# Designing a minibinder against a DUF924 domain-containing protein

How does a small protein hold on to a surface crowded with carboxylates? The site on this bacterial DUF924 domain-containing protein mixes aspartates and glutamates with scattered nonpolar side chains. Charged groups are comfortable in water, so a binder that covers them must make up for the water it displaces.

The target sequence is: MADPLIDEIVEYWFGEDVKPYWFAPTPSFDRQVADMLREPYGRAAAGALDPWLGDVDGCLALCILLDQVPRNVFRGTPQAFATDEKALAVARHVIKNEFDLECTPEERLFLYLPFEHHEDLDSQRLSVRLIRERVQAPELIEWAERHLAVIERFGRFPHRNAILARESTAEEVEFLKQPGAAF

The starting binder, a helical design of 93 residues, is: MTELERRAEAMRRALKALLEAGEEEFRRKHGISDEEAERYREIAYDLLDQVVDRFASFRDAKELAGLEPKLKRDAARLRGMALVELRREEAAA

Here is the predicted structure of the unmutated complex.
């Protein structure tokens, strides 16, 4: 039986009142996400929601919980990235089963963001290809290409260095002075 | 007619009605021209025919009875899928 929490998560995230905050979150929005989704996030992170991998809606909810929610709830801390590998595993499962092809372009974006957020060249190239071919929004293609370019140049996202206690190279320090260096 | 087939037909009818009712607004919002409209509809209805059995197979009768939000989500998916395919065809031409 489908878990009704899946539908609650998907309907919340794609609600018209939430969409304006996807890429422009405020502290008030981050608190709202924490109030609603921190507990389900903890279950997803622990593997308790792995049965949701069985269909497209479950996978979409898992990508939201594992990739997006920690970025809202744990902003500015290493915990924001702690479940990126698990989110990536869900995204790979989605592609293998072609679940993304049953989704709207907006839903597909959130199935592909785990690839865009991974510090790996192959994942970055895959995200650009998927977004170009299967989402087809010019602004989102441009953002995916910017992520790829950073990984091509540095092998990692320099804006995460301070958060992750990673020492920046001289080239990364110079890059971080530019407007928009933090995605 | 099996119960799954009956559910699929009911779902097909409901989704087709939602596609028809929302078409003009969707076309305006996403820039689908009058020249593109017929091809868009062909794609949307072909996709409906391809996927409705799959959508119905994930739902039980209780779920179908309470389903206006889910049917709207499925219709939004069909519209979005048709738009992406329309643009793919145009880029390949």
């Amino acid at each position: 039986m489908a878990d009704p929490l899946i539908d609650e998560i998907v309907e919340y995230w794609f609600g018209e009142d939430v969409k304006p905050y996807w890429f422009a979150p405020t502290p008030s929005f981050d608190r709202q996400v924490a109030d609603m989704l921190r507990e389900p996030y903890g279950r997803a992170a622990a593997g308790a929601l792995d049965p949701w991998l069985g269909d497209v809606d479950g996978c979409l909810a898992l990508c939201i919980l594992l990739d997006q929610v920690p970025r809202n709830v744990f902003r500015g801390t290493p915990q924001a990235f702690a479940t990126d590998e698990k989110a990536l595993a869900v995204a790979r499962h989605v592609i293998k089963n072609e679940f993304d092809l049953e989704c709207t372009p907006e839903e597909r974006l959130f199935l592909y963001l785990p690839f865009e957020h991974h510090e790996d060249l192959d994942s970055q190239r895959l995200s650009v290809r998927l977004i170009r071919e299967r989402v087809q929004a010019p602004e989102l293609i441009e953002w995916a290409e910017r992520h790829l370019a950073v990984i091509e140049r540095f092998g990692r996202f320099p804006h995460r260095n301070a958060i992750l206690a990673r020492e920046s190279t001289a080239e990364e320090v110079e890059f971080l002075k530019q407007p928009g260096a933090a995605f | 007619m099996t119960e799954l087939e009956r559910r699929a037909e009911a779902m097909r009818r409901a989704l087709k009605a939602l596609l028809e009712a929302g078409e003009e607004e969707f076309r305006r919002k996403h820039g689908i021209s009058d020249e593109e409209a017929e091809r868009y509809r062909e794609i949307a209805y072909d996709l409906l025919d391809q996927v409705v059995d799959r959508f119905a197979s994930f739902r039980d009768a209780k779920e179908l009875a309470g389903l206006e939000p889910k049917l709207k989500r499925d219709a939004a998916r069909l519209r979005g899928m048709a738009l992406v395919e329309l643009r793919r065809e145009e880029a390949a031409a």

All structures and outcomes here are computed predictions, and none is a laboratory measurement. Each mutant carries swaps in the binder and is compared with the parent sequence, meaning the best design so far.

1. Problem: What happens if we change Phe55 to Arg in helix 2 and Lys70 to Ser in a loop? Solution: The mutant is a poorer predicted binder. In the parent sequence, Phe55 only grazes target Glu102, while Lys70 forms a salt bridge with target Asp7. Serine cannot supply that charge, but the mutant has no reliable placement on the target, and this pair alone cannot tell us which swap is responsible.

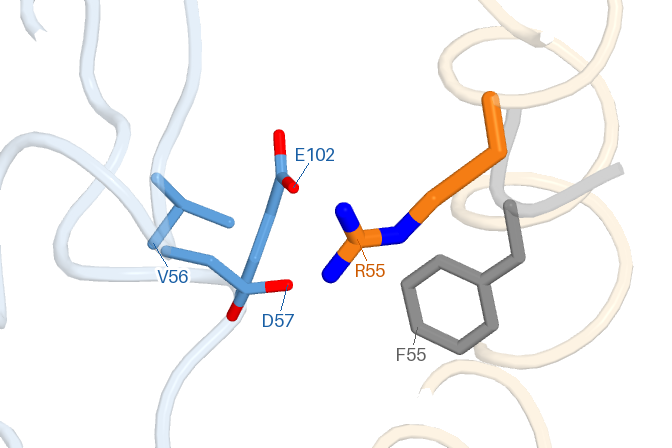
Phe55 to Arg near target Val56, Asp57 and Glu102, with the old side chain gray, the new one orange and target residues blue. Each close-up shows one of several predicted models, with close polar atoms joined by dashes; the text follows the consensus of the predictions, so the two can differ.

2. Problem: What about Arg73 to Gly with Arg77 to Glu, both in helix 4? Solution: This pair scores far below the parent sequence. Arg73 ordinarily forms salt bridges with target Asp7, Glu11 and Asp57, and Arg77 with target Asp57 and Glu107. The new arrangement is uncertain, but removing one positive charge and reversing another probably leaves this acidic cluster unpaired and repelling the binder.

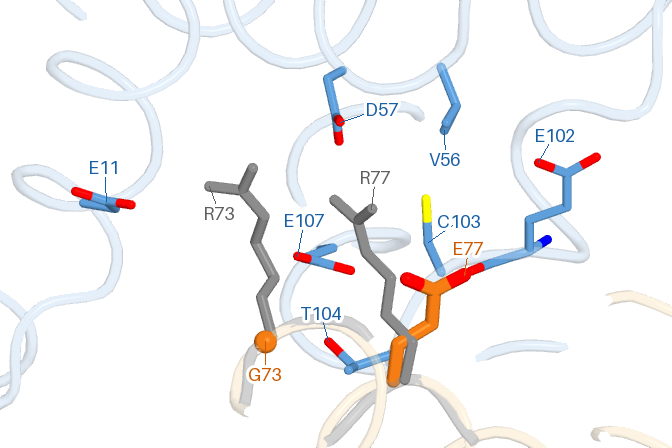
Arg73 to Gly and Arg77 to Glu, overlaid on the parent pose near target Glu11, Asp57 and Glu107.

3. Problem: How does Phe55 to Arg fare alone? Solution: It is predicted to bind more weakly, even with Lys70 intact. An arginine near target Glu102 sounds attractive, yet no dependable complex emerges. The faint contact that phenylalanine makes there does not explain the loss.

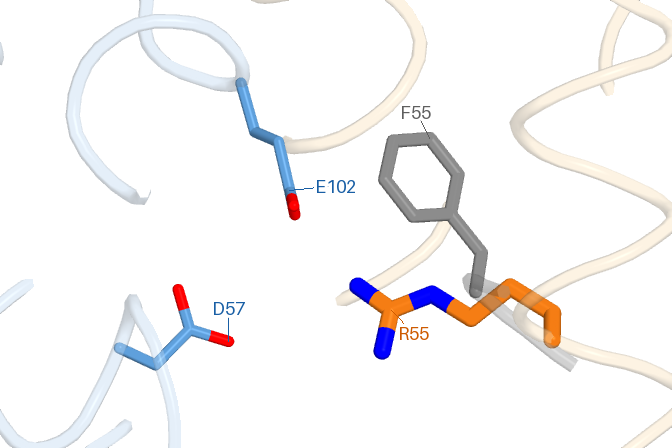
Phe55 to Arg beside target Asp57 and Glu102.

4. Problem: Suppose we change Arg73 to Tyr and Arg87 to Asn, both in helix 4? Solution: The swaps are expected to hurt badly. Arg87 merely brushes target Gln136, whereas Arg73 sits among carboxylates whose charge a neutral tyrosine cannot balance. Position 73 is thus the likelier cause, although the swaps are not separated and the mutant's contacts are unclear.

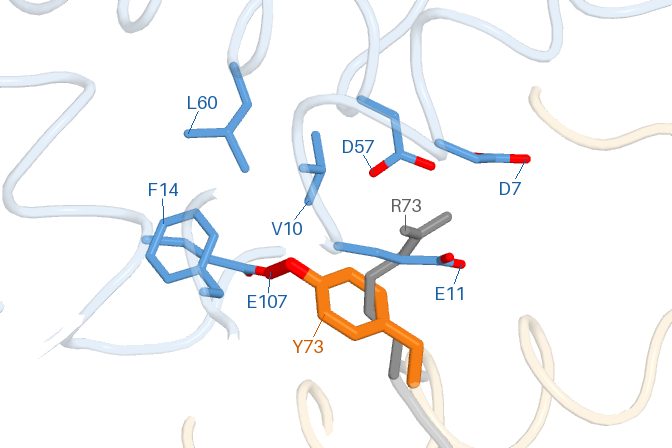
Arg73 to Tyr among target Asp7, Val10, Glu11 and Asp57.

5. Problem: What follows from Phe58 to Tyr in helix 2, together with Arg73 to Trp? Solution: We get a much poorer predicted binder, with no settled position on the target. Phe58 has no lasting contact to lose at this stage, so suspicion falls again on position 73. Tryptophan might lean on target Val10, as arginine does, but it cannot replace the salt bridges.

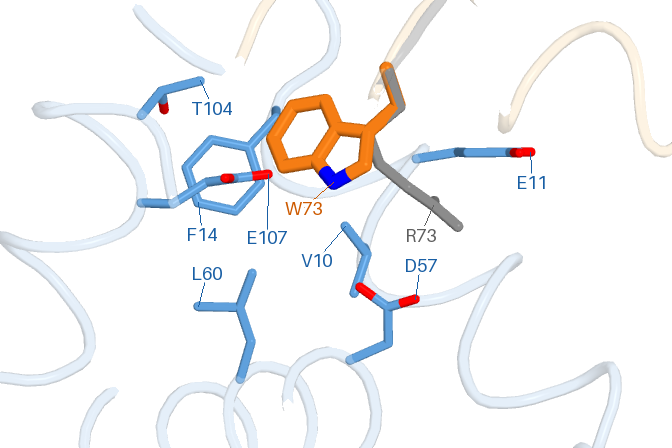
Arg73 to Trp, overlaid on the parent pose near target Val10, Glu11, Phe14 and Asp57.

6. Problem: How does helix 4 respond to Arg77 to Met and Val84 to Ala? Solution: Predicted binding is far weaker. Methionine keeps a long chain that might lie along target Glu102, Cys103 and Thr104, but offers no charge to target Asp57 and Glu107. Alanine trims a side chain that rests against target Arg134 and Gln136. Either loss could matter, and the mutant cannot be placed well enough to say more.

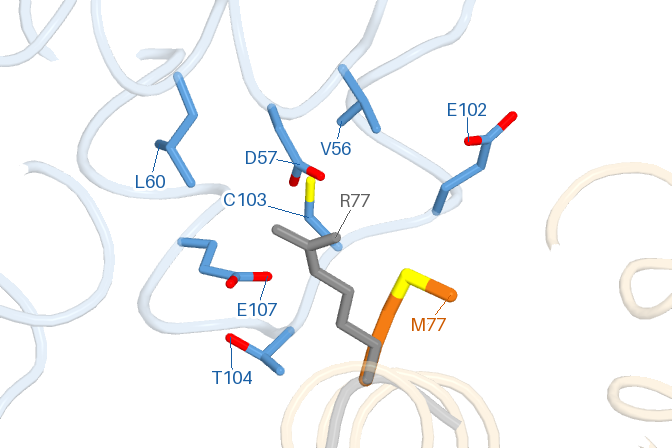
Arg77 to Met, overlaid on the parent pose near target Asp57, Cys103, Thr104 and Glu107.

7. Problem: What do Gly80 to Glu and Val84 to Ile do in that same helix? Solution: The mutant scores above the parent sequence and takes its place. The binder shifts, with Ile84 resting on target Pro105 where valine met Arg134 and Gln136, and Glu80 just reaching target Thr104. Binder Lys70 trades target Asp7 for Asp57, binder Met81 gains target Cys103, and binder Arg54 gives up its salt bridge to target Glu102 while settling against Leu101. Isoleucine may suit the nonpolar proline ring, and replacing glycine may steady the helix, but the credit belongs to the pair.

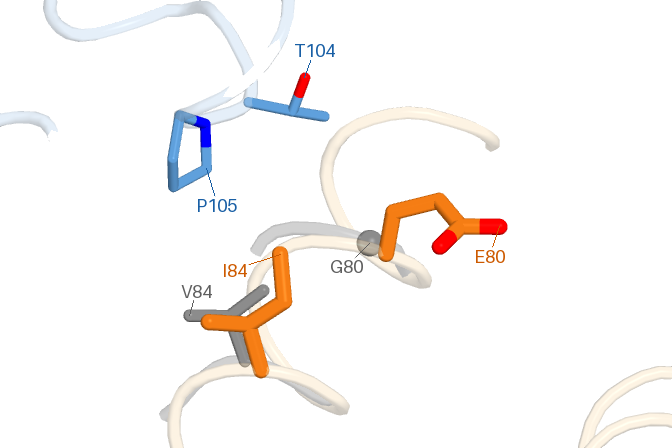
Gly80 to Glu and Val84 to Ile near target Thr104 and Pro105, with the old binder overlaid on the new pose.

8. Problem: Where do Lys62 to Ser in helix 3 and Met81 to Tyr in helix 4 take us? Solution: They are expected to hurt greatly. Lys62 makes no persistent contact, while Met81 lies against target Cys103 and Thr104. A rigid ring may fit poorly where a flexible chain sits, though there is no trustworthy model of this complex to confirm it.

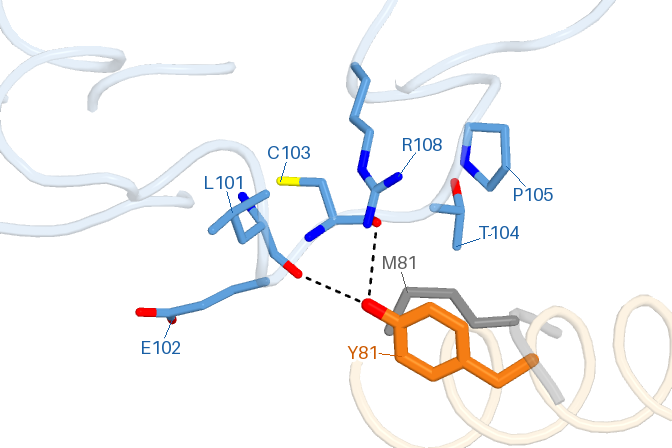
Met81 to Tyr beside target Leu101 through Pro105 and Arg108.

9. Problem: What is the effect of Arg54 to Phe in helix 2 with Pro69 to Gln in a loop? Solution: The result is a far poorer predicted binder whose docking is unresolved. Arg54 lies along target Glu98 and Leu101, and Pro69 only skims target Asp7. Phenylalanine removes a positive charge from acidic surroundings, and glutamine may loosen the loop, so both are plausible causes.

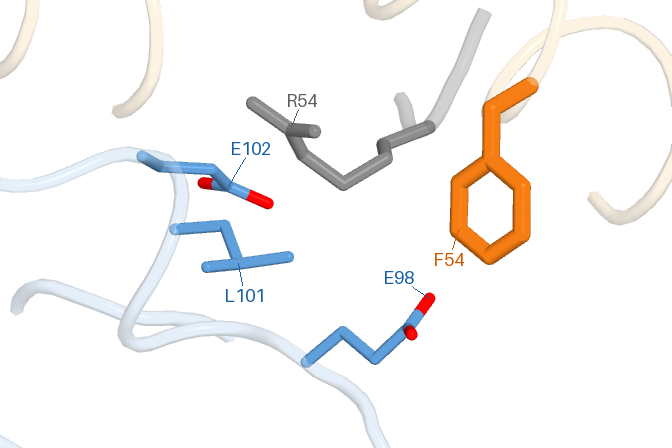
Arg54 to Phe, overlaid on the parent pose near target Glu98, Leu101 and Glu102.

10. Problem: What if we change Val51 to Leu in helix 2 and Met81 to Leu? Solution: This mutant is predicted to bind more tightly and becomes the parent sequence. Leu51 just reaches target Glu102, where valine had no steady partner. Leu81 exchanges methionine's firmer contacts for light ones across target Leu101 through Pro105 and Arg108. Meanwhile binder Arg54 loses target Leu101, and binder Arg88 loses target Gln136 and a hydrogen bond to the backbone of Val135. These contacts do not readily explain the gain, though leucine's greater liking for helices compared with valine may contribute.

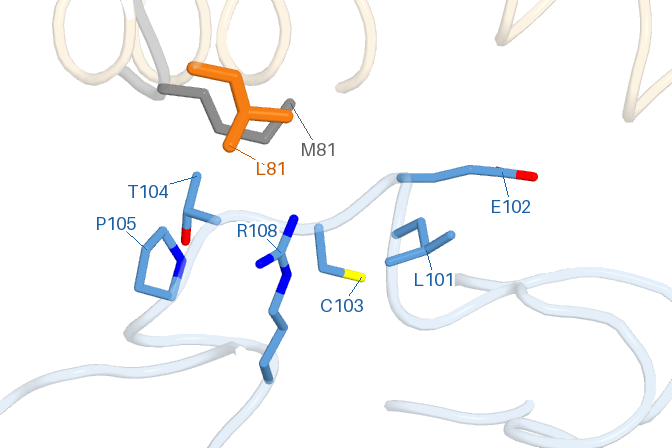
Met81 to Leu beside target Leu101 through Pro105 and Arg108.

11. Problem: How do Gly66 to Leu in helix 3 and Lys70 to Asn compare with this parent? Solution: They score far below it. Gly66 has no regular partner on the target, but Lys70 pairs with target Asp57, a salt bridge that asparagine cannot form. Lost charge or added bulk could be responsible, and the mutant's geometry is too uncertain to decide.

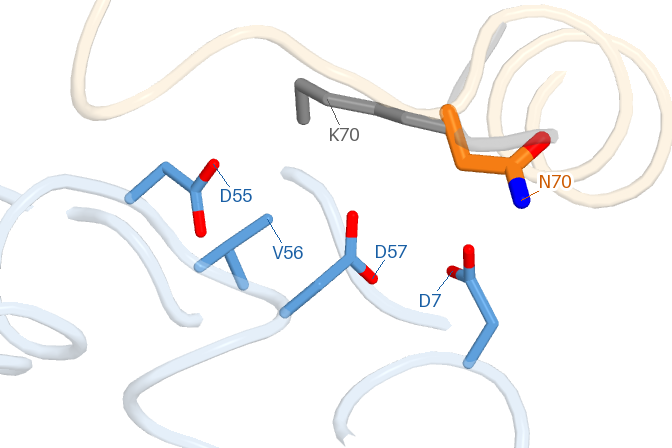
Lys70 to Asn, overlaid on the parent pose near target Asp7, Asp55 and Asp57.

12. Problem: What comes of Phe58 to Asn with Arg73 to Asn? Solution: The mutant is predicted to bind much more weakly and finds no convincing orientation. In the current parent, Phe58 leans on target Phe99, and Arg73 still bridges target Asp7, Glu11 and Asp57. A short, neutral amide probably replaces neither the aromatic contact nor the long reach of a positive charge.

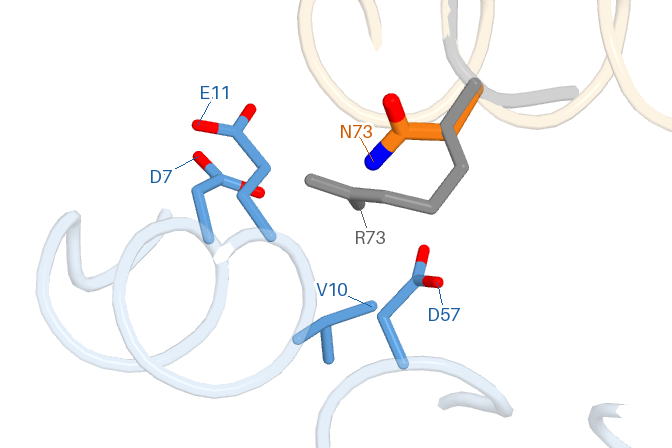
Arg73 to Asn, overlaid on the parent pose near target Asp7, Val10, Glu11 and Asp57.

13. Problem: And what of Phe58 to Lys with Gly66 to Ala? Solution: This combination scores far below the parent sequence. Lys58 forms a salt bridge with target Glu98 in place of the ring contact with target Phe99, and Ala66 lightly meets target Met1 and Ala2. An ion pair competing with water may be worth less than the aromatic contact, although losing glycine could also be costly.

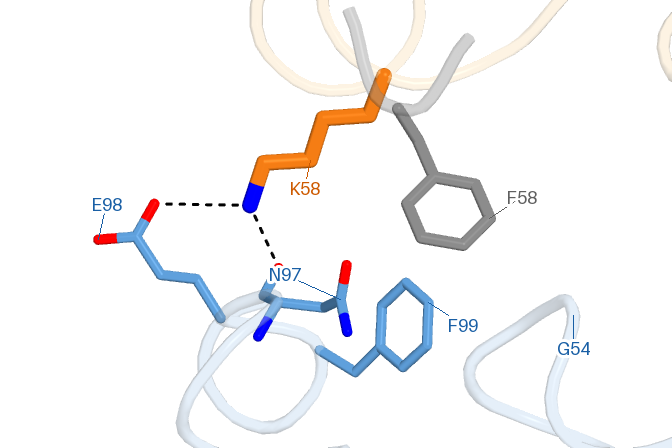
Phe58 to Lys near target Gly54, Asn97, Glu98 and Phe99.

14. Problem: What does Leu81 to Phe do by itself? Solution: It makes a much poorer predicted binder. Phe81 presses against target Glu102, Cys103 and Thr104, which leucine touches only lightly. Closer contact need not mean a better fit: the ring may crowd this stretch, an inference that also fits the tyrosine mutant.

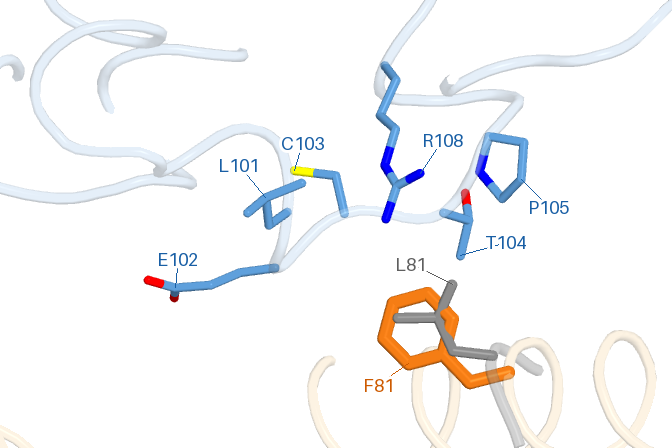
Leu81 to Phe beside target Leu101 through Pro105 and Arg108.

15. Problem: What does Phe55 to Arg do in the current parent sequence? Solution: Here it is expected to help, and the swap is kept. Phe55 has no stable contact, whereas Arg55 lies against target Glu102 and forms a salt bridge with it. Binder Arg59 gains contact with target Phe99 and a hydrogen bond to the backbone of target Gly54, while binder Lys70 loses its bridge to target Asp57. The same swap lowers predicted binding in the starting design, so context matters. Perhaps the shifted pose, in which binder Arg54 no longer pairs with target Glu102, leaves that carboxylate available.

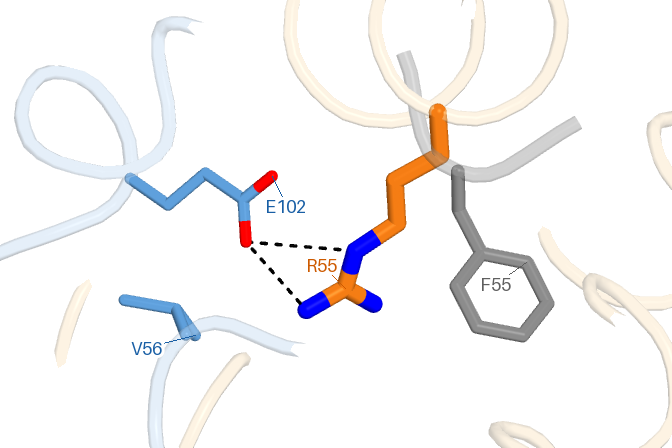
Phe55 to Arg beside target Val56 and Glu102.

The best design overall is mutant 15, which scores far above the start and has a confidently modelled interface. It carries Val51 to Leu, Phe55 to Arg, Gly80 to Glu, Met81 to Leu and Val84 to Ile.

Its sequence is: MTELERRAEAMRRALKALLEAGEEEFRRKHGISDEEAERYREIAYDLLDQLVDRRASFRDAKELAGLEPKLKRDAARLRELALIELRREEAAA

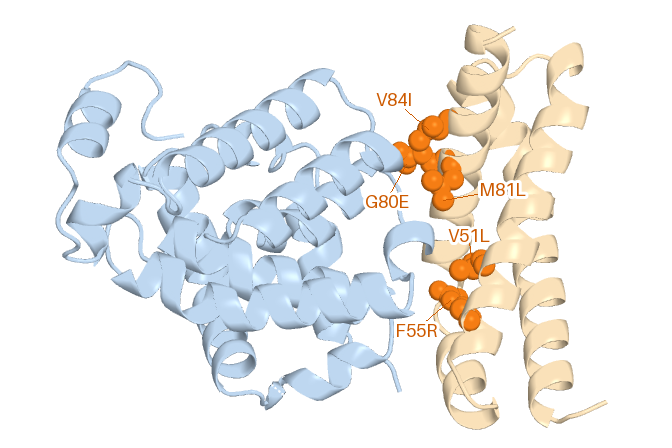
The final complex, with the target pale blue, the binder pale orange and side chains that differ from the start as orange spheres.

What, then, does this target want? The predictions favor arginines at binder positions 73 and 77, reaching into the cluster of target Asp7, Glu11, Asp57 and Glu107. Every mutant lacking either scores far lower, though each also carries a second swap. Arginine at binder position 55 adds a partner for target Glu102, but is favored only with the other retained swaps in place. Binder Arg54 and Lys70 also appear worth keeping, the latter ending up paired with target Asp55.

Around those charges, the predictions favor aliphatic side chains on the binder: Leu81 by target Cys103, together with Leu51 by target Glu102, and Ile84 on target Pro105, together with the polar Glu80. They also lean toward keeping binder Phe58 aromatic. They disfavor rings at binder position 81 and neutral or acidic replacements for the central arginines, and even on this acidic surface they do not reward every new salt bridge.